# Mutating a minibinder against the hydrogenase assembly chaperone HypC/HupF

Target, hydrogenase assembly chaperone HypC/HupF: MCVAVPAEVLEIKEGNIGLVDYGNLKQEVRLDLVDVKVGEYVLVHVGFAIQRLSREEGLETLEIFKQVYAALEE

Starting binder: HKKKYSKKRKIRVLRKIKRMYKKNRPGLKKSAVLAIKIRLREKGIEGVSEKEIEKIADKIIEDEMKFLDEIIEKLKKNN

This is the structural model for those sequences.
């Protein structure tokens, strides 16, 4: 089950590929569906950025997902 | 920013994500359809119609929303 998760855009590469950062993990994702800039947060769903988020909203939401998933593993 | 968040704050943010799911369902569906097409190509599966792919995408999104509901309920019950 792969719920959409926010990440920070670190780099925009050729071919509509972006390098994003979930904090301790970096991943290449597709940017075909949104218009974004380096430093913005995006909601990532199944390997695609689908929505821009403010930096404040992205940071909070990402940390909450991490805490929620950590609690579920107990 | 390694802030510890309260149960109430976690629930509030998860409910906001559910609202984003409702508002941007077209975006979620676009990504799910594309991801399914990539997976079918990787597995060499042909002959799956666009309509069938869209039904699978809709089910994925509904299952994700149900999962968010389950997490929220678990947080409410956690002492």
């Amino acid at each position: 089950m792969c719920v959409a998760v926010p990440a920070e855009v670190l780099e925009i590469k050729e071919g509509n590929i972006g390098l994003v950062d979930y904090g301790n993990l970096k991943q290449e994702v597709r940017l075909d569906l949104v218009d974004v800039k380096v430093g913005e947060y995006v909601l990532v769903h199944v390997g695609f950025a689908i929505q821009r988020l403010s930096r404040e909203e992205g940071l909070e939401t990402l940390e909450i997902f991490k805490q929620v998933y950590a609690a579920l593993e107990e | 920013h390694k802030k510890k968040y309260s149960k109430k704050r976690k629930i509030r943010v998860l409910r906001k994500i559910k609202r984003m799911y409702k508002k941007n369902r077209p975006g979620l569906k676009k990504s799910a359809v594309l991801a399914i097409k990539i997976r079918l190509r990787e597995k060499g599966i042909e002959g799956v119609s666009e309509k069938e792919i869209e039904k699978i995408a809709d089910k994925i999104i509904e299952d994700e929303m149900k999962f968010l509901d389950e997490i929220i309920e678990k947080l409410k019950k956690n002492n």

All structures and effects on binding described here come from computational prediction, not from laboratory measurement.

## Helix 1 of the binder

Step 1 is K10I. Lys10, in the binder's first helix, lies against Ile64, Gln67 and Val68 of a target helix. The mutation yields a binder predicted to grip the target less firmly than its parent, the best design so far, and is dropped. Ile10 keeps only Ile64, and the binder's Leu14 loses the target's Phe65. A shorter, branched side chain probably cannot span this surface as lysine does.

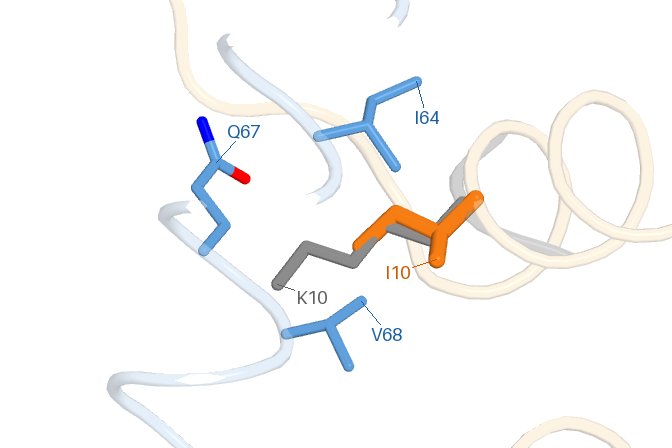
K10I beside target Ile64, Gln67 and Val68, with the old side chain gray, the new one orange and target residues blue. The close-ups each come from a single predicted structure, whose polar contacts are dashed; the discussion ignores those that don't recur across predictions.

Step 2, K30L, changes a lysine that rests on Leu33 in a target loop. With this mutation, the binder is expected to bind better, and it becomes the parent. Leu30 meets the same leucine, while the binder's Leu28 gains a backbone hydrogen bond to target His45. A nonpolar partner likely covers Leu33 better than a flexible, charged one.

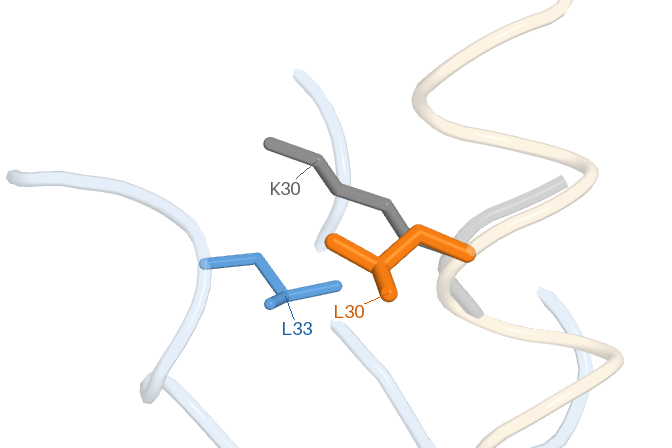
K30L beside target Leu33.

## The binder's N-terminal loop

Step 3 is K4R, at a lysine that only grazes the target's Gln67. Following the swap, predicted binding is essentially unaltered, so the parent stays. Arginine keeps both the charge and the marginal contact, giving the target little to distinguish.

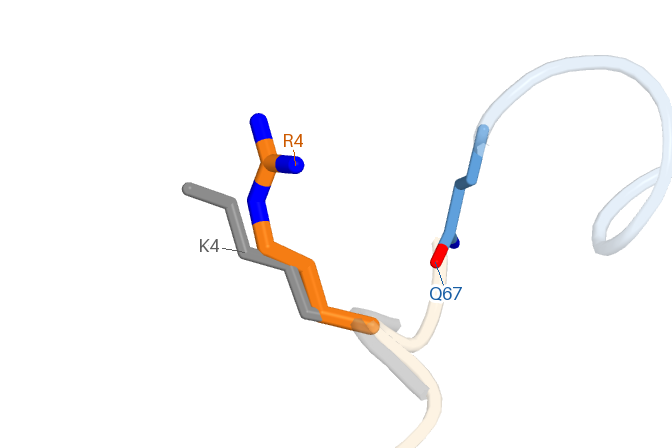
K4R beside target Gln67.

Step 4, K2H, replaces a lysine that forms a salt bridge with target Glu63 but also sits near the like charge of target Lys66. The variant's computed affinity is maintained, and the parent is unchanged. His2 merely brushes Glu63. Losing an attraction and a repulsion together may roughly cancel out.

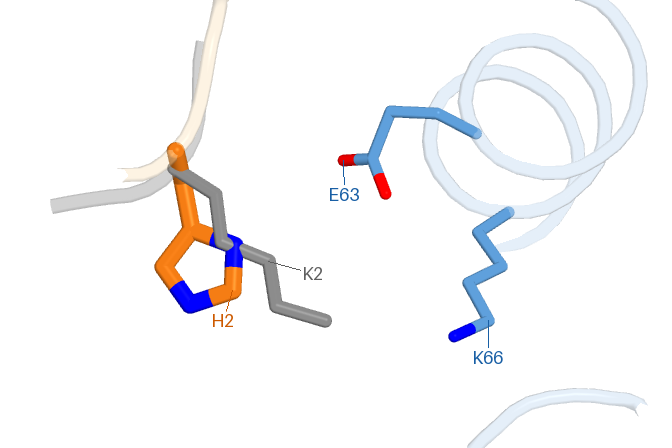
K2H beside target Glu63 and Lys66.

## Contacts with the target's helix and Leu33

Step 5 combines K10I, V13I and L30K. In the parent, Lys10 touches the target's Ile64, Gln67 and Val68, Val13 its Glu60, Thr61 and Ile64, and Leu30 its Leu33. The predicted outcome is a large loss of binding, and the set is dropped. Ile10 again holds only Ile64, Ile13 loses Thr61, and Lys30 hardly reaches Leu33. The set repeats step 1 and undoes step 2, so the loss need not be due to V13I.

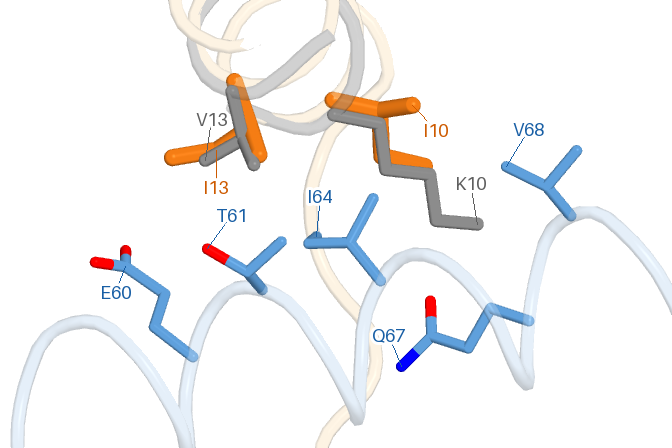
V13I and K10I beside target Glu60, Thr61, Ile64, Gln67 and Val68.

Step 6 is K74R, in the binder's second helix, where lysine makes glancing contact with target Leu72. It yields a binder predicted to grip about as firmly as the parent, which is retained. Arg74 settles against Leu72, while the Leu28 backbone bond to target His45 disappears. An added contact does not necessarily improve the whole design.

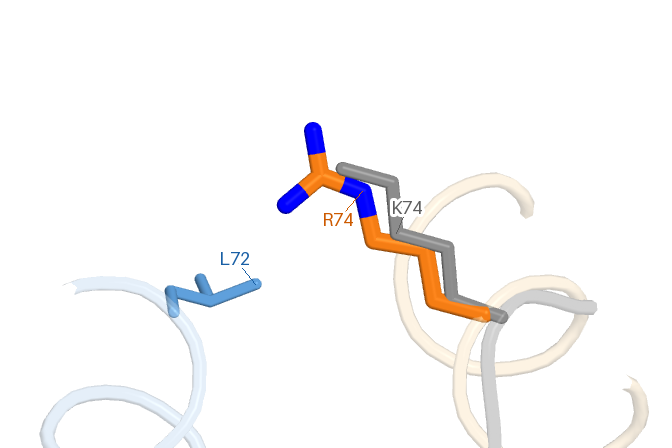
K74R beside target Leu72.

## The target's strands and neighboring helix

Step 7, S31F, alters a helix 1 serine that hydrogen-bonds to His45 and touches Phe48, both on target strands. If this mutation is made, the binder is expected to bind far worse, so it is discarded. The model cannot place the binder with confidence, leaving no new contacts to read. Phenylalanine lacks the hydroxyl and is probably too bulky for the space.

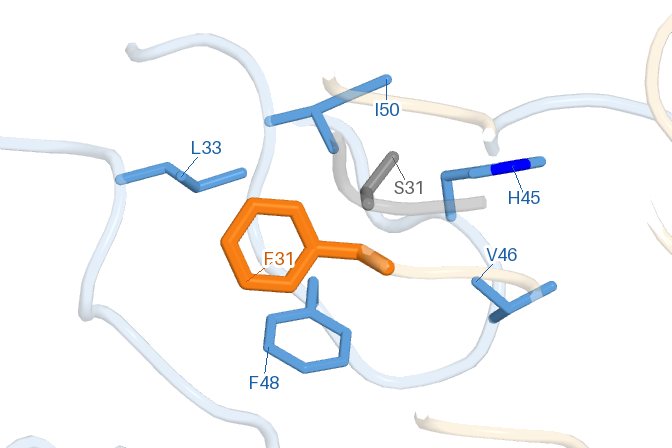
S31F among target Leu33, His45, Val46, Phe48 and Ile50.

Step 8 brings together K10Q, G27I and K74R. Lys10 spans the target's Ile64, Gln67 and Val68, while Gly27 and Lys74 only skim its Ile50 and Leu72, respectively. Following these mutations, predicted binding is enhanced, and all three enter the parent. Gln10 retains Ile64 and Val68, Ile27 covers Leu33 and Ile50, and Arg74 rests on Leu72. Giving position 27 a side chain plausibly buries more nonpolar surface. K74R alone made little difference, which points toward the other two, but their shares cannot be separated.

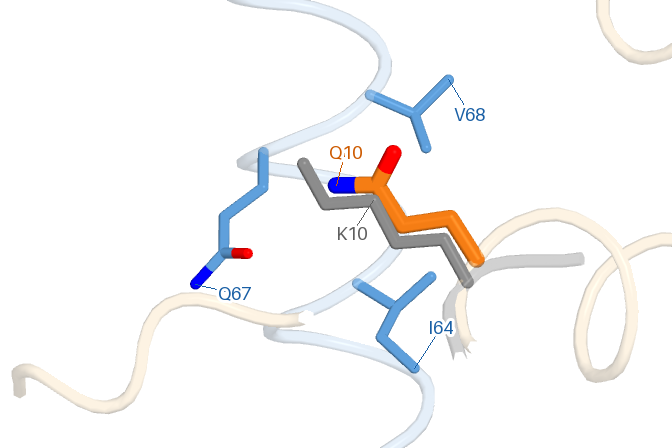
K10Q beside target Ile64, Gln67 and Val68.

Step 9 is V13T, at a valine seated on target Thr61 and Ile64. The variant's modelled affinity is about the same, and valine stays. Threonine keeps both contacts. It has nearly the shape of valine, which suggests that fit matters more here than a wholly nonpolar surface.

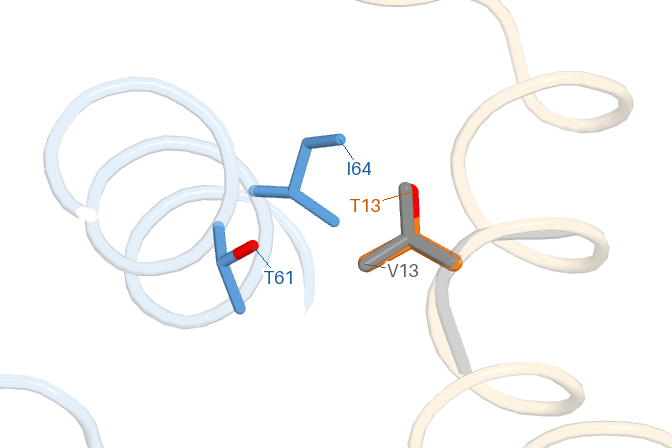
V13T beside target Thr61 and Ile64.

## Around the target's His45

Step 10 combines L28M, E64M and L75K. Leu28 lies on the target's His45 and Ile50. Glu64, in binder helix 2, touches target Cys2 and Val3 and hydrogen-bonds to His45, while Leu75 grazes target Val68. The computed outcome is a large loss of binding, and none is kept. Met28 retains its partners and adds a backbone bond to His45, Met64 loses His45 altogether, and Lys75 just brushes target Ala71. Binder residues 10, 13 and 14 also shed contacts with the target helix. The missing glutamate hydrogen bond is a plausible cause, though no variant isolates it.

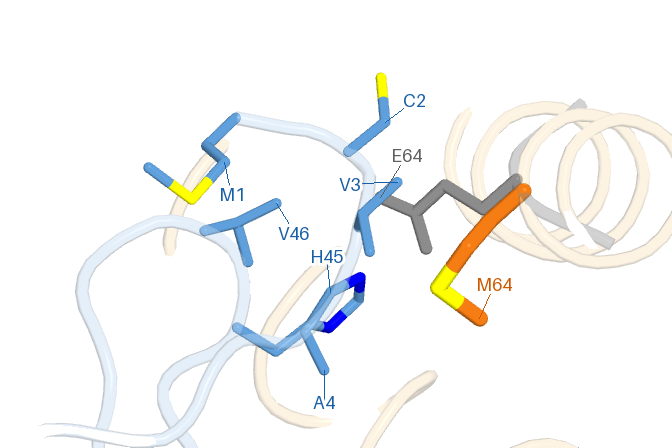
E64M beside target Met1, Cys2, Val3, Ala4, His45 and Val46.

Step 11, S31H, returns to the serine that meets target His45 and Phe48. It yields a binder predicted to grip far less firmly, and is rejected. His31 contacts the target's Leu33 and Ile50 instead, Ile27 loses those same two partners, and the binder's Asn24 loses its hydrogen bond to target Gln51. Histidine can form hydrogen bonds, so its failure, like that of phenylalanine, suggests a shortage of room.

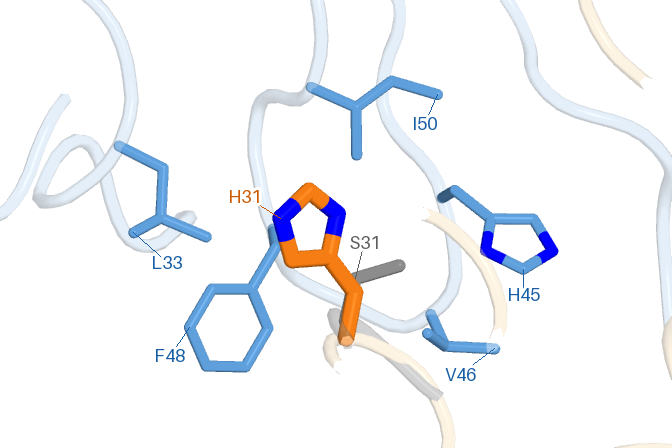
S31H among target Leu33, His45, Val46, Phe48 and Ile50.

Step 12 makes R9Y, S31R and I71W. Arg9 forms a salt bridge with target Glu60, Ser31 meets His45 and Phe48, and Ile71 lies on target Val68 and Leu72. With these mutations, the binder is expected to bind much worse, and the parent stands. No reliable bound arrangement emerges. Another large residue at position 31 could be enough to explain this, so the other two mutations cannot be judged.

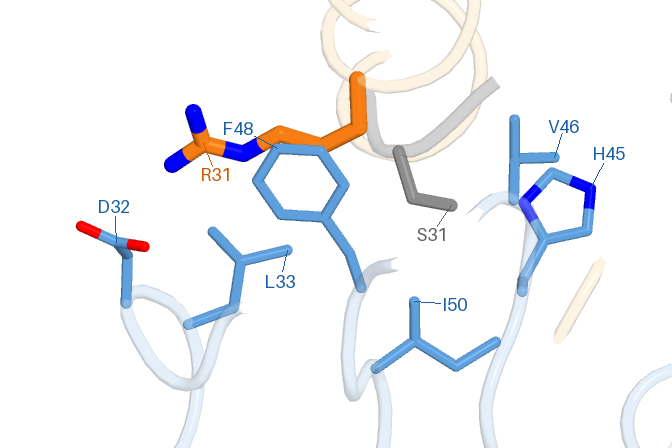
S31R among target Asp32, Leu33, His45, Val46, Phe48 and Ile50.

## Along the target's C-terminal helix

Step 13 is R74Y, at the arginine resting on target Leu72. Following the mutation, predicted binding is practically unaltered, so arginine remains. Tyr74 covers the same leucine, and the binder's Asp63 and Phe67 pick up target Met1. Lysine, arginine and tyrosine all fare similarly, suggesting a permissive position.

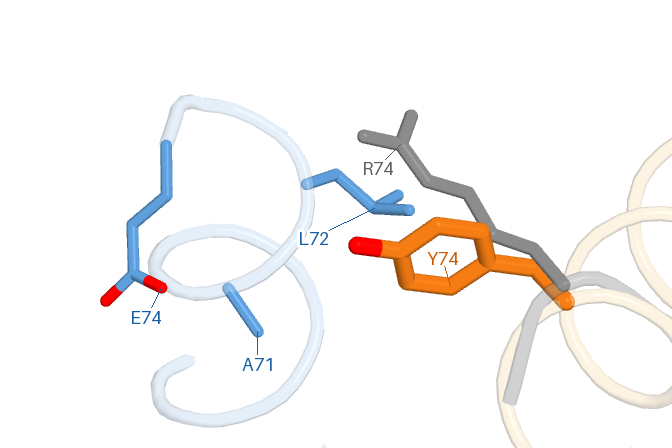
R74Y beside target Ala71, Leu72 and Glu74.

Step 14 combines Q10I, V13I and L34A. Gln10 touches the target's Ile64 and Val68, Val13 its Thr61 and Ile64, and Leu34 its Phe48. The variant's predicted affinity falls sharply, and it is dropped. Both isoleucines contact only Ile64, while Ala34 still meets Phe48. The binder's Leu14 and Ile71 lose target Phe65 and Leu72, respectively. Every variant with Ile10 has fared worse, but the larger residue at 13 and the smaller one at 34 may also contribute.

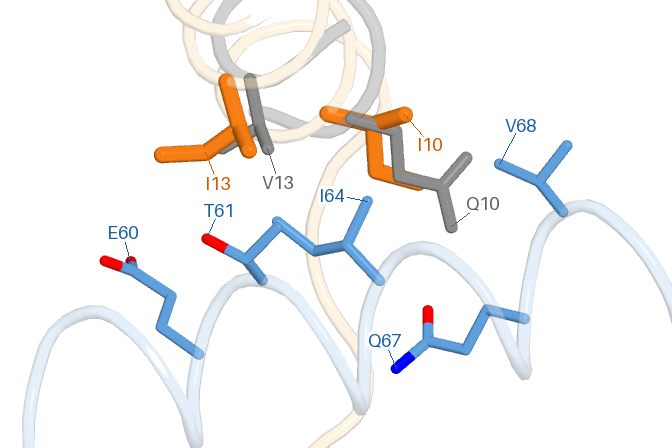
Q10I and V13I beside target Glu60, Thr61, Ile64, Gln67 and Val68.

Step 15 makes K3R, L14M and F67N. Lys3 bonds through its backbone to target Gln67, Leu14 lies on target Phe65, and Phe67 touches target Val3 and Tyr69. The modelled outcome is no real change in binding, and the parent is kept. Arg3 preserves the bond, as expected for a backbone interaction. Met14 adds target Val68, and Asn67 trades its packing for a hydrogen bond to the backbone of target Met1. Gains and losses may be offsetting one another.

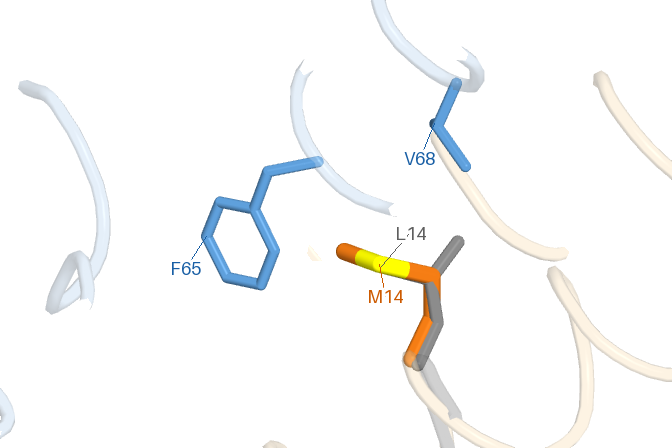
L14M beside target Phe65 and Val68.

## The face of the target's sheet

Step 16, L28F, changes the leucine on target His45 and Ile50. It yields a binder predicted to grip more firmly, which becomes the parent. Phe28 keeps both partners, reaches target Leu43 and makes a backbone hydrogen bond to His45. The binder's Asp63, Glu64 and Phe67 gain target Met1, although Met20 eases off Leu43. The broad ring probably fills this largely nonpolar patch more completely.

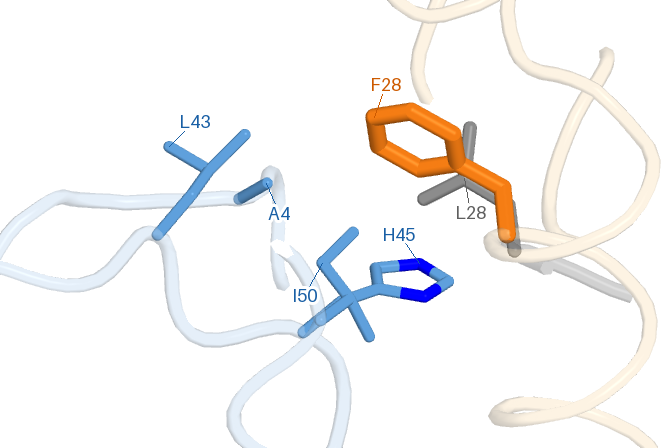
L28F among target Ala4, Leu43, His45 and Ile50.

Step 17 is M20L, at a methionine loosely touching the target's Leu43, Gln51, Leu53 and Glu57. If it is made, the binder is expected to bind about equally well, so methionine stays. Leu20 only skims Leu43 and Gln51. Neither side chain is closely engaged, which likely leaves little to lose.

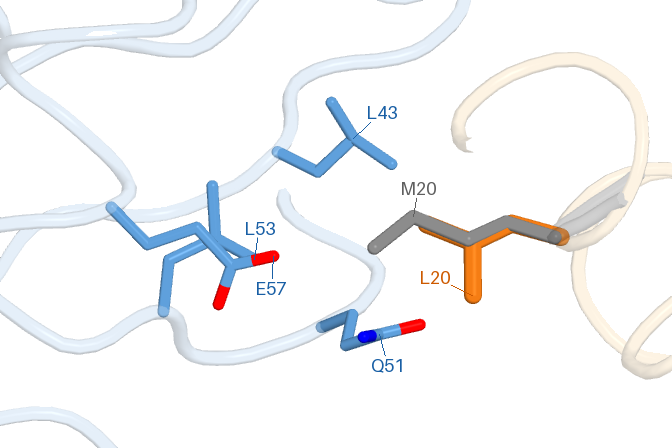
M20L beside target Leu43, Gln51, Leu53 and Glu57.

## Loop contacts on binder and target

Step 18, Y5L, replaces a binder loop tyrosine that lies across target Glu60, Glu63 and Ile64 and bonds through its backbone to Gln67. Following this mutation, predicted binding is greatly reduced, and it is discarded. Leu5 finds no lasting contact, and the binder's Leu14 and Phe67 lose target Phe65 and Tyr69, respectively. The flat ring seems to anchor the loop against the target helix in a way leucine cannot.

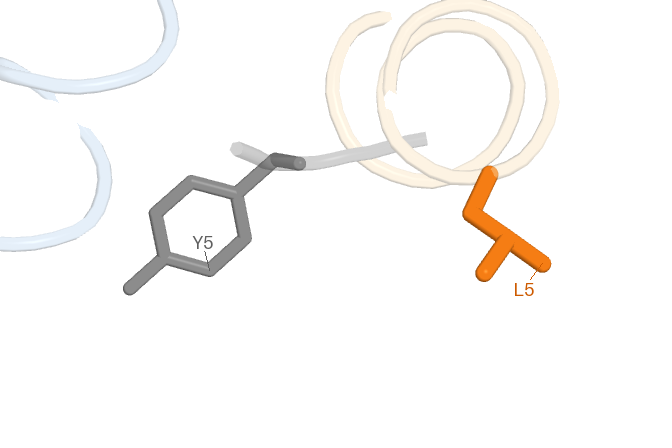
Y5L, with the old binder laid onto the new pose.

Step 19 is A32S, at an alanine on the fringe of target His45 and Val46. The variant's computed affinity is maintained, and the parent is unchanged. Ser32 is just as loosely engaged, probably because it is similarly small. The Phe28 backbone bond to His45 and the packing of Glu64 on that histidine drop out without an evident cost.

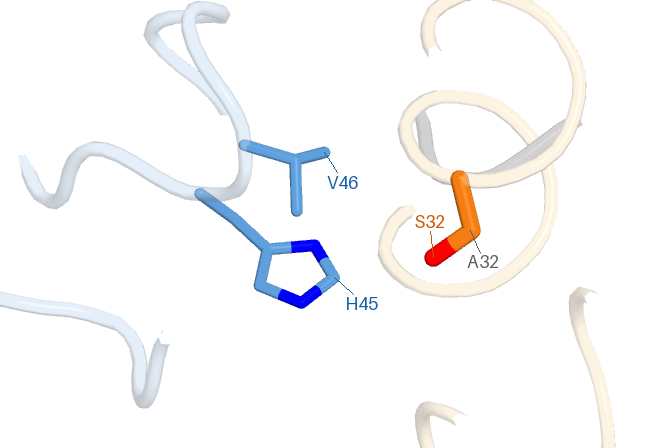
A32S beside target His45 and Val46.

## What the target wants from a binder

The best design comes from step 16 and carries K10Q, G27I, L28F, K30L and K74R. It is predicted to bind far better than the starting binder, with a confidently modelled interface.

Final binder: HKKKYSKKRQIRVLRKIKRMYKKNRPIFKLSAVLAIKIRLREKGIEGVSEKEIEKIADKIIEDEMKFLDEIIERLKKNN

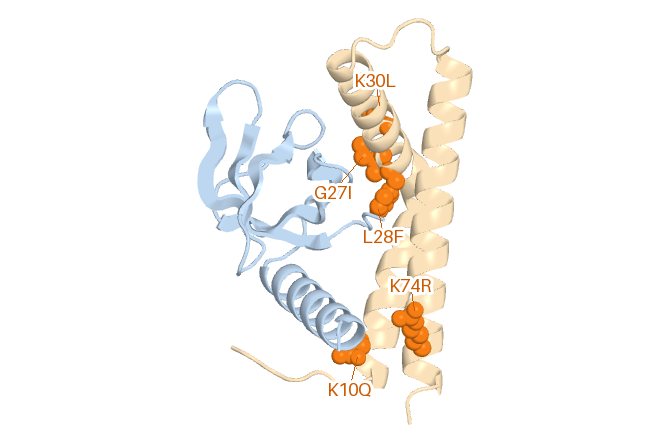
The final complex, with the target pale blue, the binder pale orange and side chains that differ from the start as orange spheres.

On the target's sheet and the adjoining Leu33, the predictions favor nonpolar coverage: an aromatic ring at binder position 28, leucine at 30 and probably isoleucine at 27. Amid these, they favor a small residue at 31, with serine hydrogen-bonding to target His45. The binder's Glu64 bonds to the same histidine and looks worth keeping, though it was never changed alone.

Along the target's helix, they favor tyrosine at binder position 5, a valine-sized residue at 13, and a long side chain unbranched near the backbone at 10, where glutamine also hydrogen-bonds to target Gln67 in the final model. Binder positions 2, 4, 20, 32 and 74 tolerate the substitutions tried. The clearest things to avoid, by these predictions, are bulk at 31, isoleucine at 10 and loss of the ring at 5.